The target was a phage tail protein from Lactobacillaceae.

Target sequence: MTVKKATDKFEFGGLQLDLKLTGSSVLNIEKRLGKSMMSLFMSADGGMKLPPLNEMLIVLQGANQTHGITDDKIIKAFDKYYEAGNVPMDLFSVLTDLFQESGFFGKTDSASKTTTESEPTLDSEPANTDSKL

Starting nanobody (VHH), numbered sequentially along the chain: QVQLVESGGALVQPGGSLRLSCAASGFNVILSPMRWYRQAPGKEREWVAGIDVFDGGTSYEDSVKGRFTISRDDARNTVYLQMNSLKPEDTAVYYCAKVRRLGDDGDLAYWGQGTQVTVSS

All structures and changes in binding described here were predicted by computation, and none was checked by measurement.

With aspartate in place of Phe54 in CDR2, the binder was predicted to hold the target far less tightly. The phenylalanine had rested against Met48, Lys49, Leu50 and Phe92 of the target, and the mutant could not be placed reliably. A short, charged side chain probably suited this largely hydrophobic patch poorly, since it would shed water and offer little packing in return. Phe54 stayed.

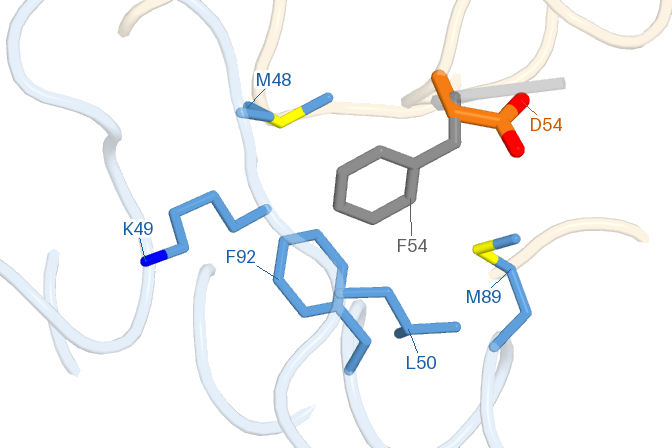
Aspartate in place of Phe54, laid onto the earlier pose near target Met48, Leu50 and Phe92, with the old side chain gray, the new one orange and target residues blue. Throughout, dashed lines are the polar contacts of just the one model drawn; the discussion ignores those that don't recur across predictions.

When leucine was introduced in place of Asn28 in CDR1, predicted binding held about steady. The binder shifted on the target, but neither residue made a consistent contact with it, so the added hydrophobic surface apparently went unused. The starting sequence remained the best design so far.

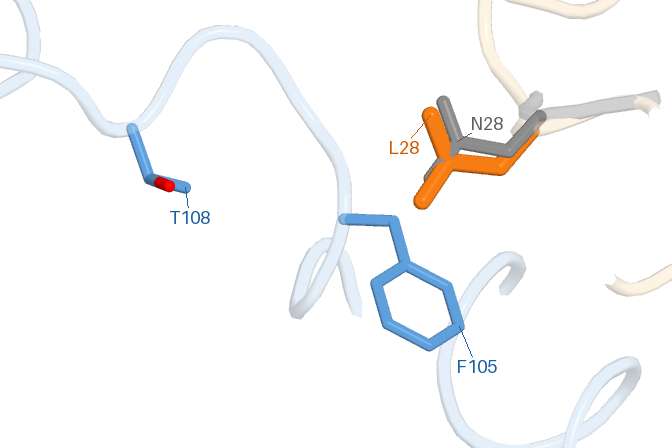
Leucine in place of Asn28, with target Phe105 and Thr108.

Introduced together, tyrosine in place of Val53, methionine in place of Phe54 and histidine in place of Arg100 gave a much lower predicted affinity. In CDR2, Val53 had touched target Met89 and Phe92 next to Phe54, while Arg100 in CDR3 had formed a salt bridge with target Glu101. Histidine is mostly uncharged and may have lost that pairing, but the mutant had no dependable model and no single substitution could be blamed. None was kept.

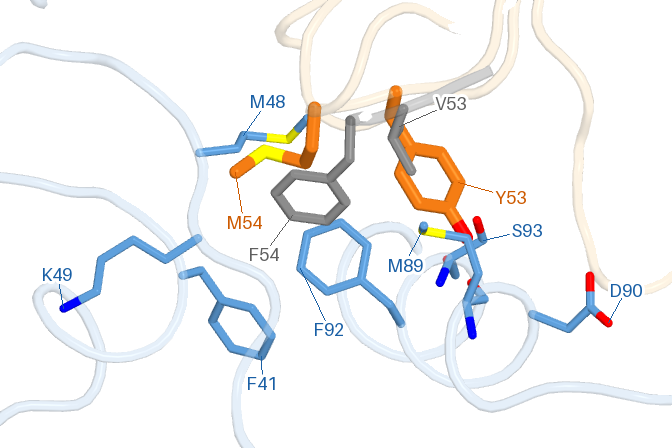
Methionine in place of Phe54 and tyrosine in place of Val53, laid onto the earlier pose near target Met48, Met89 and Phe92.

Once arginine was put in place of Lys98 in CDR3, the modelled interaction weakened sharply. The lysine had made a salt bridge with target Asp97, and the mutant found no clear binding position despite keeping the positive charge. The site may depend on the reach and compact tip of lysine as well as on its charge. Lys98 was retained.

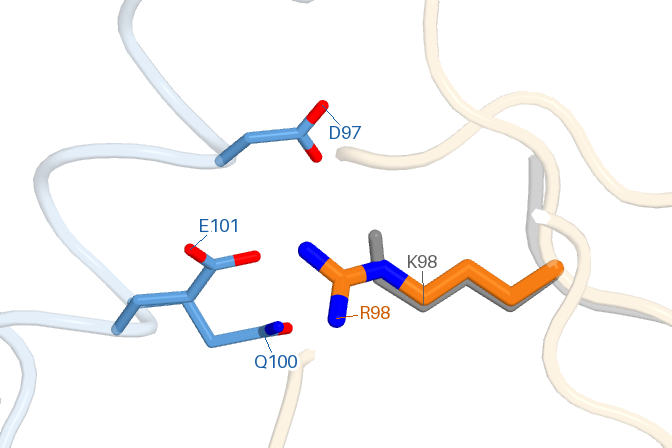
Arginine in place of Lys98, laid onto the earlier pose near target Asp97, Gln100 and Glu101.

For proline in place of Asp104 in CDR3, the computed verdict was a large loss. The aspartate had only grazed target Lys9 and Glu11, too little to explain why the mutant's placement became uncertain. Proline restricts the backbone and lacks an amide hydrogen, so it may have distorted the loop. The substitution was dropped.

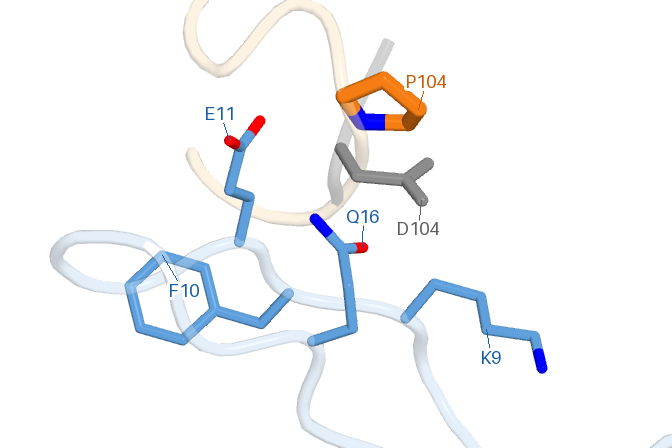
Proline in place of Asp104, with target Lys9, Phe10, Glu11 and Gln16.

The thing to know about valine in place of Leu108 in CDR3 was that it left the predicted interaction about the same. Neither side chain engaged the target steadily. As the binder shifted, its Arg100 gained packing against target Glu101, while its Arg101 lost touch with target Val94 and its Tyr110 lost a hydrogen bond to Glu101. These changes may have roughly cancelled, and Leu108 stayed.

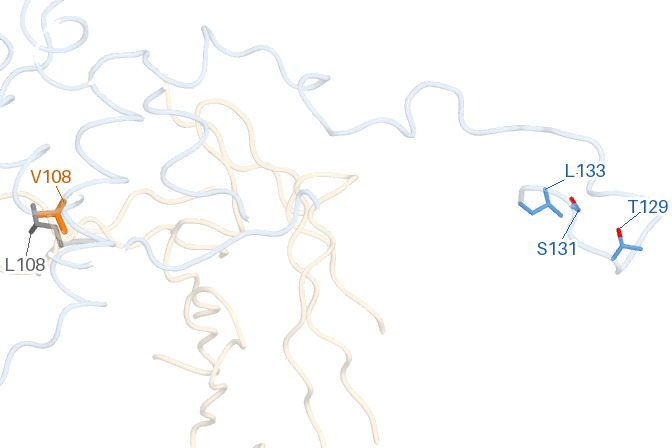
Valine in place of Leu108, with target Thr129, Ser131 and Leu133.

With tyrosine in place of Gly103 in CDR3, the binder was expected to bind much less tightly. The glycine had lightly brushed target Lys9 and Phe10, and the mutant gave no trustworthy complex. Glycine fits narrow spaces and unusual backbone angles, and a bulky ring may have interfered with either role. The best design so far was unchanged.

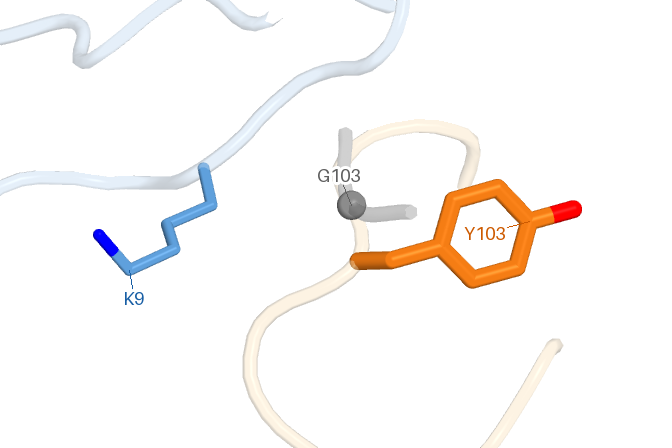
Tyrosine in place of Gly103, with target Lys9.

When aspartate was introduced in place of Lys98, predicted binding declined steeply. No reliable arrangement emerged, but an acid here would probably repel target Asp97, the lysine's salt-bridge partner. Since arginine had also fared badly, the position seemed to need both the charge and the shape of lysine, which was again kept.

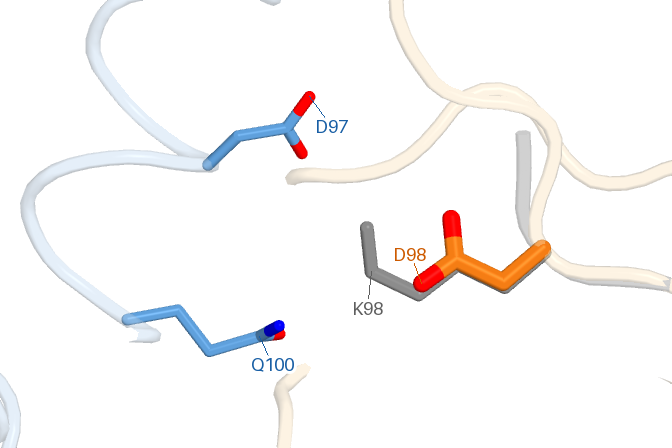
Aspartate in place of Lys98, laid onto the earlier pose near target Asp97 and Gln100.

Introduced as a set, serine in place of Val53, tyrosine in place of Phe54 and glycine in place of Leu102 left the predicted affinity severely compromised. Leu102 in CDR3 had lain against target Phe10, Asp97 and Leu98, with a backbone hydrogen bond to Asp97. The mutant lost that side chain, brought two hydroxyl groups to the hydrophobic CDR2 contact and could not be positioned with confidence. Poorer nonpolar packing was a plausible cause, though the three effects could not be separated. The set was discarded.

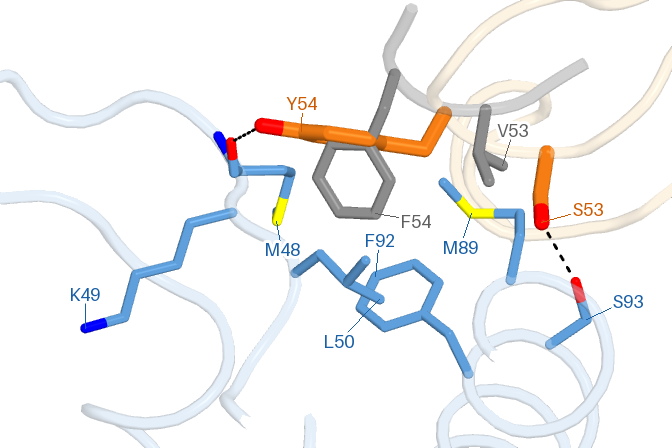
Tyrosine in place of Phe54 and serine in place of Val53, with target Met48, Leu50, Met89 and Phe92.

Once the binder carried aspartate in place of Asn28, tryptophan in place of Ile30 and glutamate in place of Asp104, the computed interaction weakened greatly. Of the original three, only Ile30 in CDR1 had made a firm contact, with target Met48. Tryptophan may have been too large there, but the mutant's binding mode was unresolved and either acidic substitution could have contributed. None was carried forward.

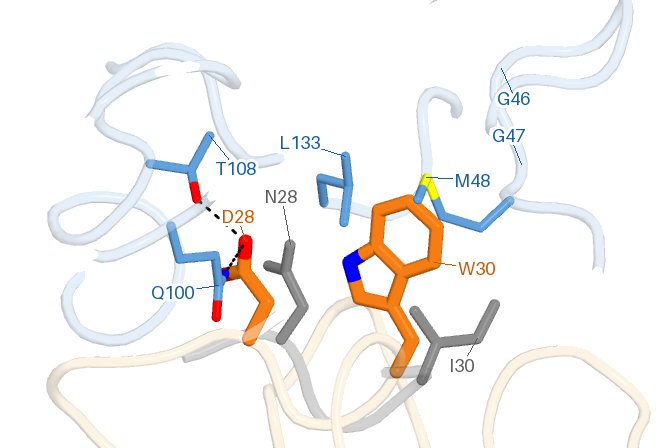
Tryptophan in place of Ile30 and aspartate in place of Asn28, with target Gly46, Gly47, Met48 and Gln100.

Tryptophan in place of Val99 in CDR3 was assessed, and the predicted verdict was a heavy loss. The valine had sat against target Leu133, whereas the mutant had no well-defined place on the target. The much larger indole ring may have crowded that contact or disturbed the loop beside binder Lys98. Val99 remained.

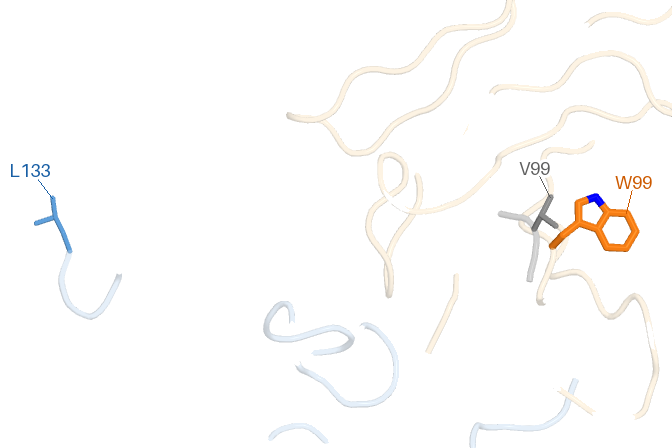
Tryptophan in place of Val99, with target Leu133.

The point to note about leucine in place of Arg101 in CDR3 was that it greatly weakened the modelled interaction. The arginine had stretched along target Ser93 and Val94, with its backbone hydrogen-bonded to Asp97. Leucine could in principle keep a backbone bond, yet no convincing complex formed. This partly polar, acidic face of the helix may prefer a long, positive side chain. The starting sequence was still the best design so far.

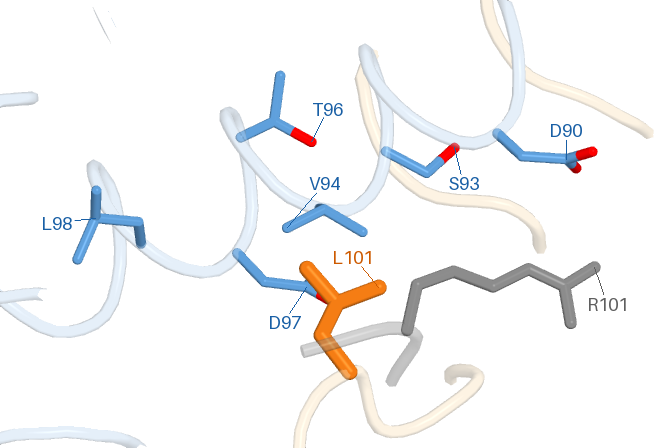
Leucine in place of Arg101, laid onto the earlier pose near target Asp90, Ser93, Val94 and Asp97.

With isoleucine in place of Asn28, leucine in place of Phe54 and arginine in place of Asp107, the binder was predicted to grip the target more tightly. In a shifted pose, Ile28 packed against target Phe105 and made a backbone hydrogen bond to Gln100, where asparagine had made no lasting contact. Leu54 kept the target partners of the phenylalanine, namely Met48, Lys49, Leu50 and Phe92, suggesting that this patch did not require an aromatic ring. In CDR3, Asp107 had just reached target Ser131, while Arg107 had no regular partner, and binder Tyr110 lost its hydrogen bond to target Glu101.

The new contacts at position 28 offered a tempting explanation, but isoleucine was never tried alone, and the similarly hydrophobic leucine had brought no gain there. All three substitutions passed into the new best design so far.

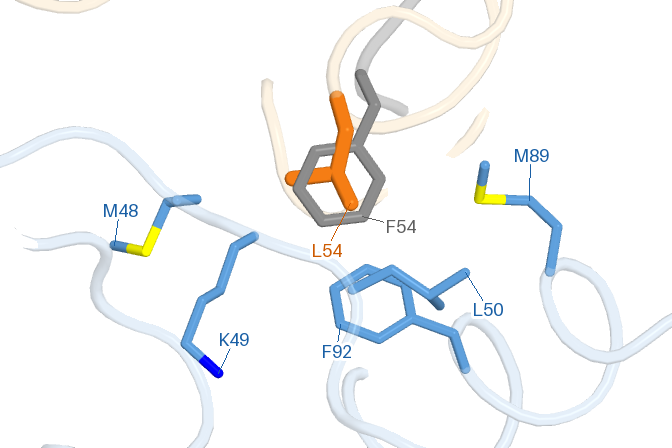
Leucine in place of Phe54, with target Met48, Lys49, Leu50, Met89 and Phe92.

When threonine was introduced in place of Phe27 in CDR1 of that design, predicted binding declined. The phenylalanine had by then only skimmed target Gln100, and threonine formed a hydrogen bond to it as the binder shifted, so the contacts did not explain the loss. The ring may have supported the shape of CDR1, a role that an added hydrogen bond would not replace. Phe27 was kept.

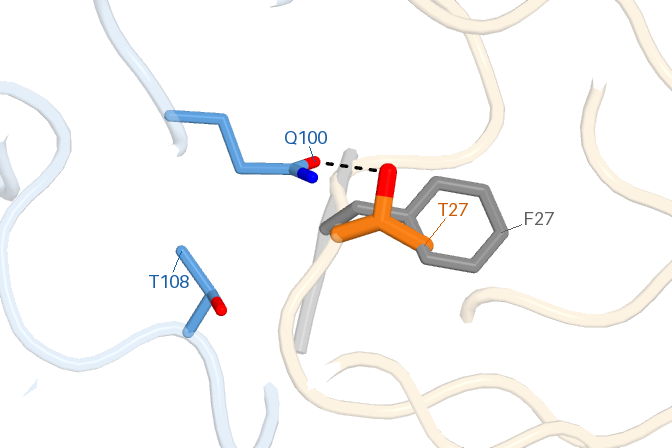
Threonine in place of Phe27, with target Gln100 and Thr108.

Introduced into the best design so far, aspartate in place of Arg107 gave an improved predicted affinity. This restored the starting residue, and where arginine had lacked a steady contact, the aspartate lay near target Glu125, a pairing of like charges that would ordinarily be unfavorable. The pose also moved, however. Binder Arg35 gained a salt bridge with Glu125, and Tyr37 in the binder's framework hydrogen-bonded to Glu125 and packed against target Pro126.

Those indirect gains probably outweighed the repulsion. The reversal also implied that the earlier improvement had come from Ile28, Leu54 or both. They were carried forward with Asp107.

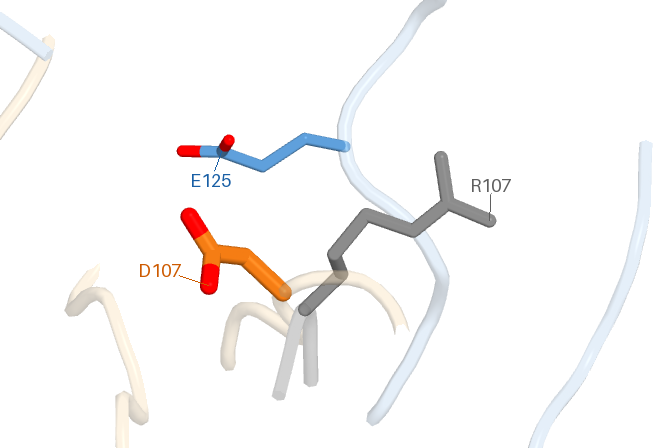
Aspartate in place of Arg107, with the old binder laid onto the new pose near target Glu125.

Once leucine was put in place of Val53 in CDR2, the computed interaction strengthened. Leucine preserved the valine's packing against target Met89 and Phe92 and also reached Ser93. One extra carbon apparently let the side chain cover more of the helix while staying nonpolar. This mutant became the best design so far.

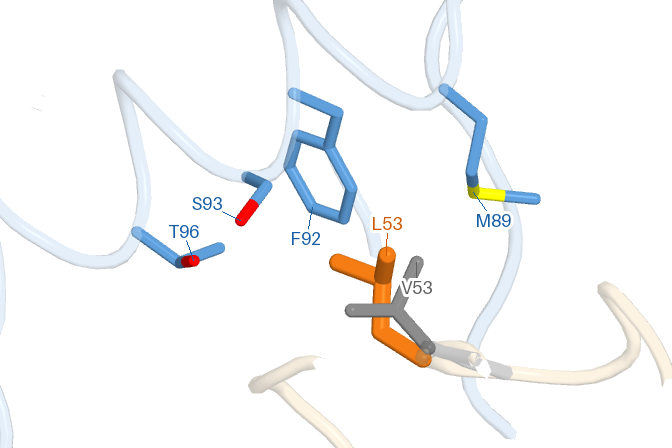
Leucine in place of Val53, with target Met89, Phe92, Ser93 and Thr96.

For glutamine in place of Arg101, the predicted verdict was a large loss. In the best design so far, the arginine had packed against target Asp90 and Ser93 and formed a salt bridge with Asp90. Glutamine kept the backbone hydrogen bond to target Asp97 and touched Ser93, Val94 and Asp97, but the salt bridge disappeared. The binder also moved, separating its Arg35 from target Glu125, its Tyr37 from Pro126 and its Arg100 from Leu122. Together with the leucine mutant, this suggested that arginine's charge and reach helped seat the binder. Arg101 was retained.

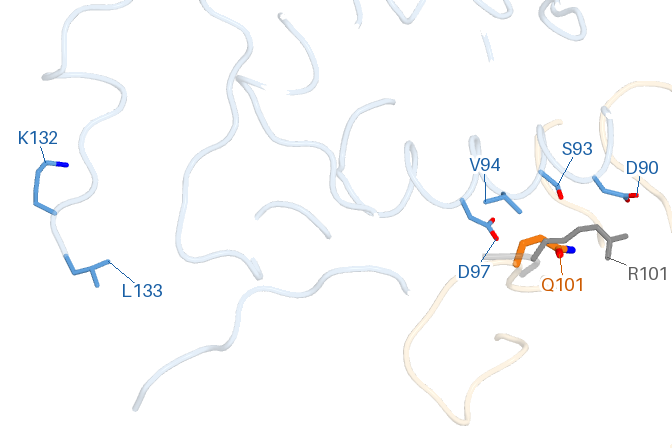
Glutamine in place of Arg101, with target Asp90, Ser93, Val94 and Asp97.

The best design overall carried isoleucine in place of Asn28, leucine in place of Val53 and leucine in place of Phe54. It ranked far above the start in predicted binding, and its interface was modelled with confidence.

Its sequence: QVQLVESGGALVQPGGSLRLSCAASGFIVILSPMRWYRQAPGKEREWVAGIDLLDGGTSYEDSVKGRFTISRDDARNTVYLQMNSLKPEDTAVYYCAKVRRLGDDGDLAYWGQGTQVTVSS

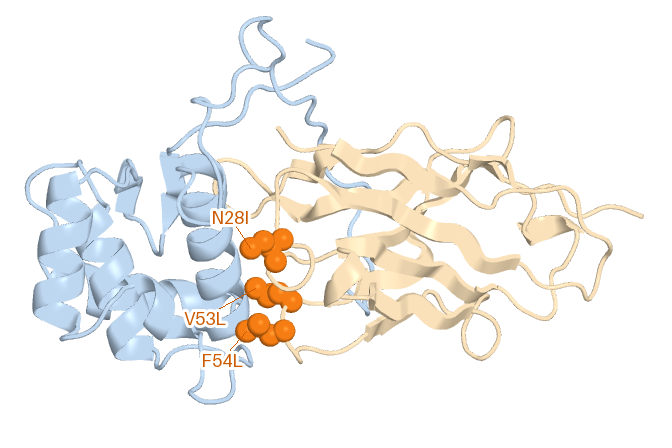
The whole final complex, with the target pale blue, the binder pale orange and the side chains that differ from the start as orange spheres.

Against this target, the predictions favored moderately sized hydrophobic side chains in CDR1 and CDR2. Binder Leu53 and Leu54 covered the target patch around Met48, Leu50, Met89 and Phe92, while binder Ile28, Ile30 and Leu31 extended the packing from target Met48 to Phe105. In CDR3 they favored positive residues facing the target's acidic helix, with Lys98 paired to target Asp97, Arg100 to Glu101 and Arg101 to Asp90. Single substitutions supported the need for Lys98 and Arg101, whereas Arg100 and the hydrophobic Leu102 were changed only in combinations. The favored pose also brought binder Arg35 and Tyr37 against the target loop at Glu125 and Pro126.

The predictions argued against an acid at binder position 54, arginine or aspartate at 98, and shorter, neutral residues at 101. They also disfavored large rings at 99 and 103, proline at 104 and threonine in place of Phe27. The residues at 27, 103 and 104 had made only marginal contact when they were replaced, so a light contact was no sign that a position was free to change.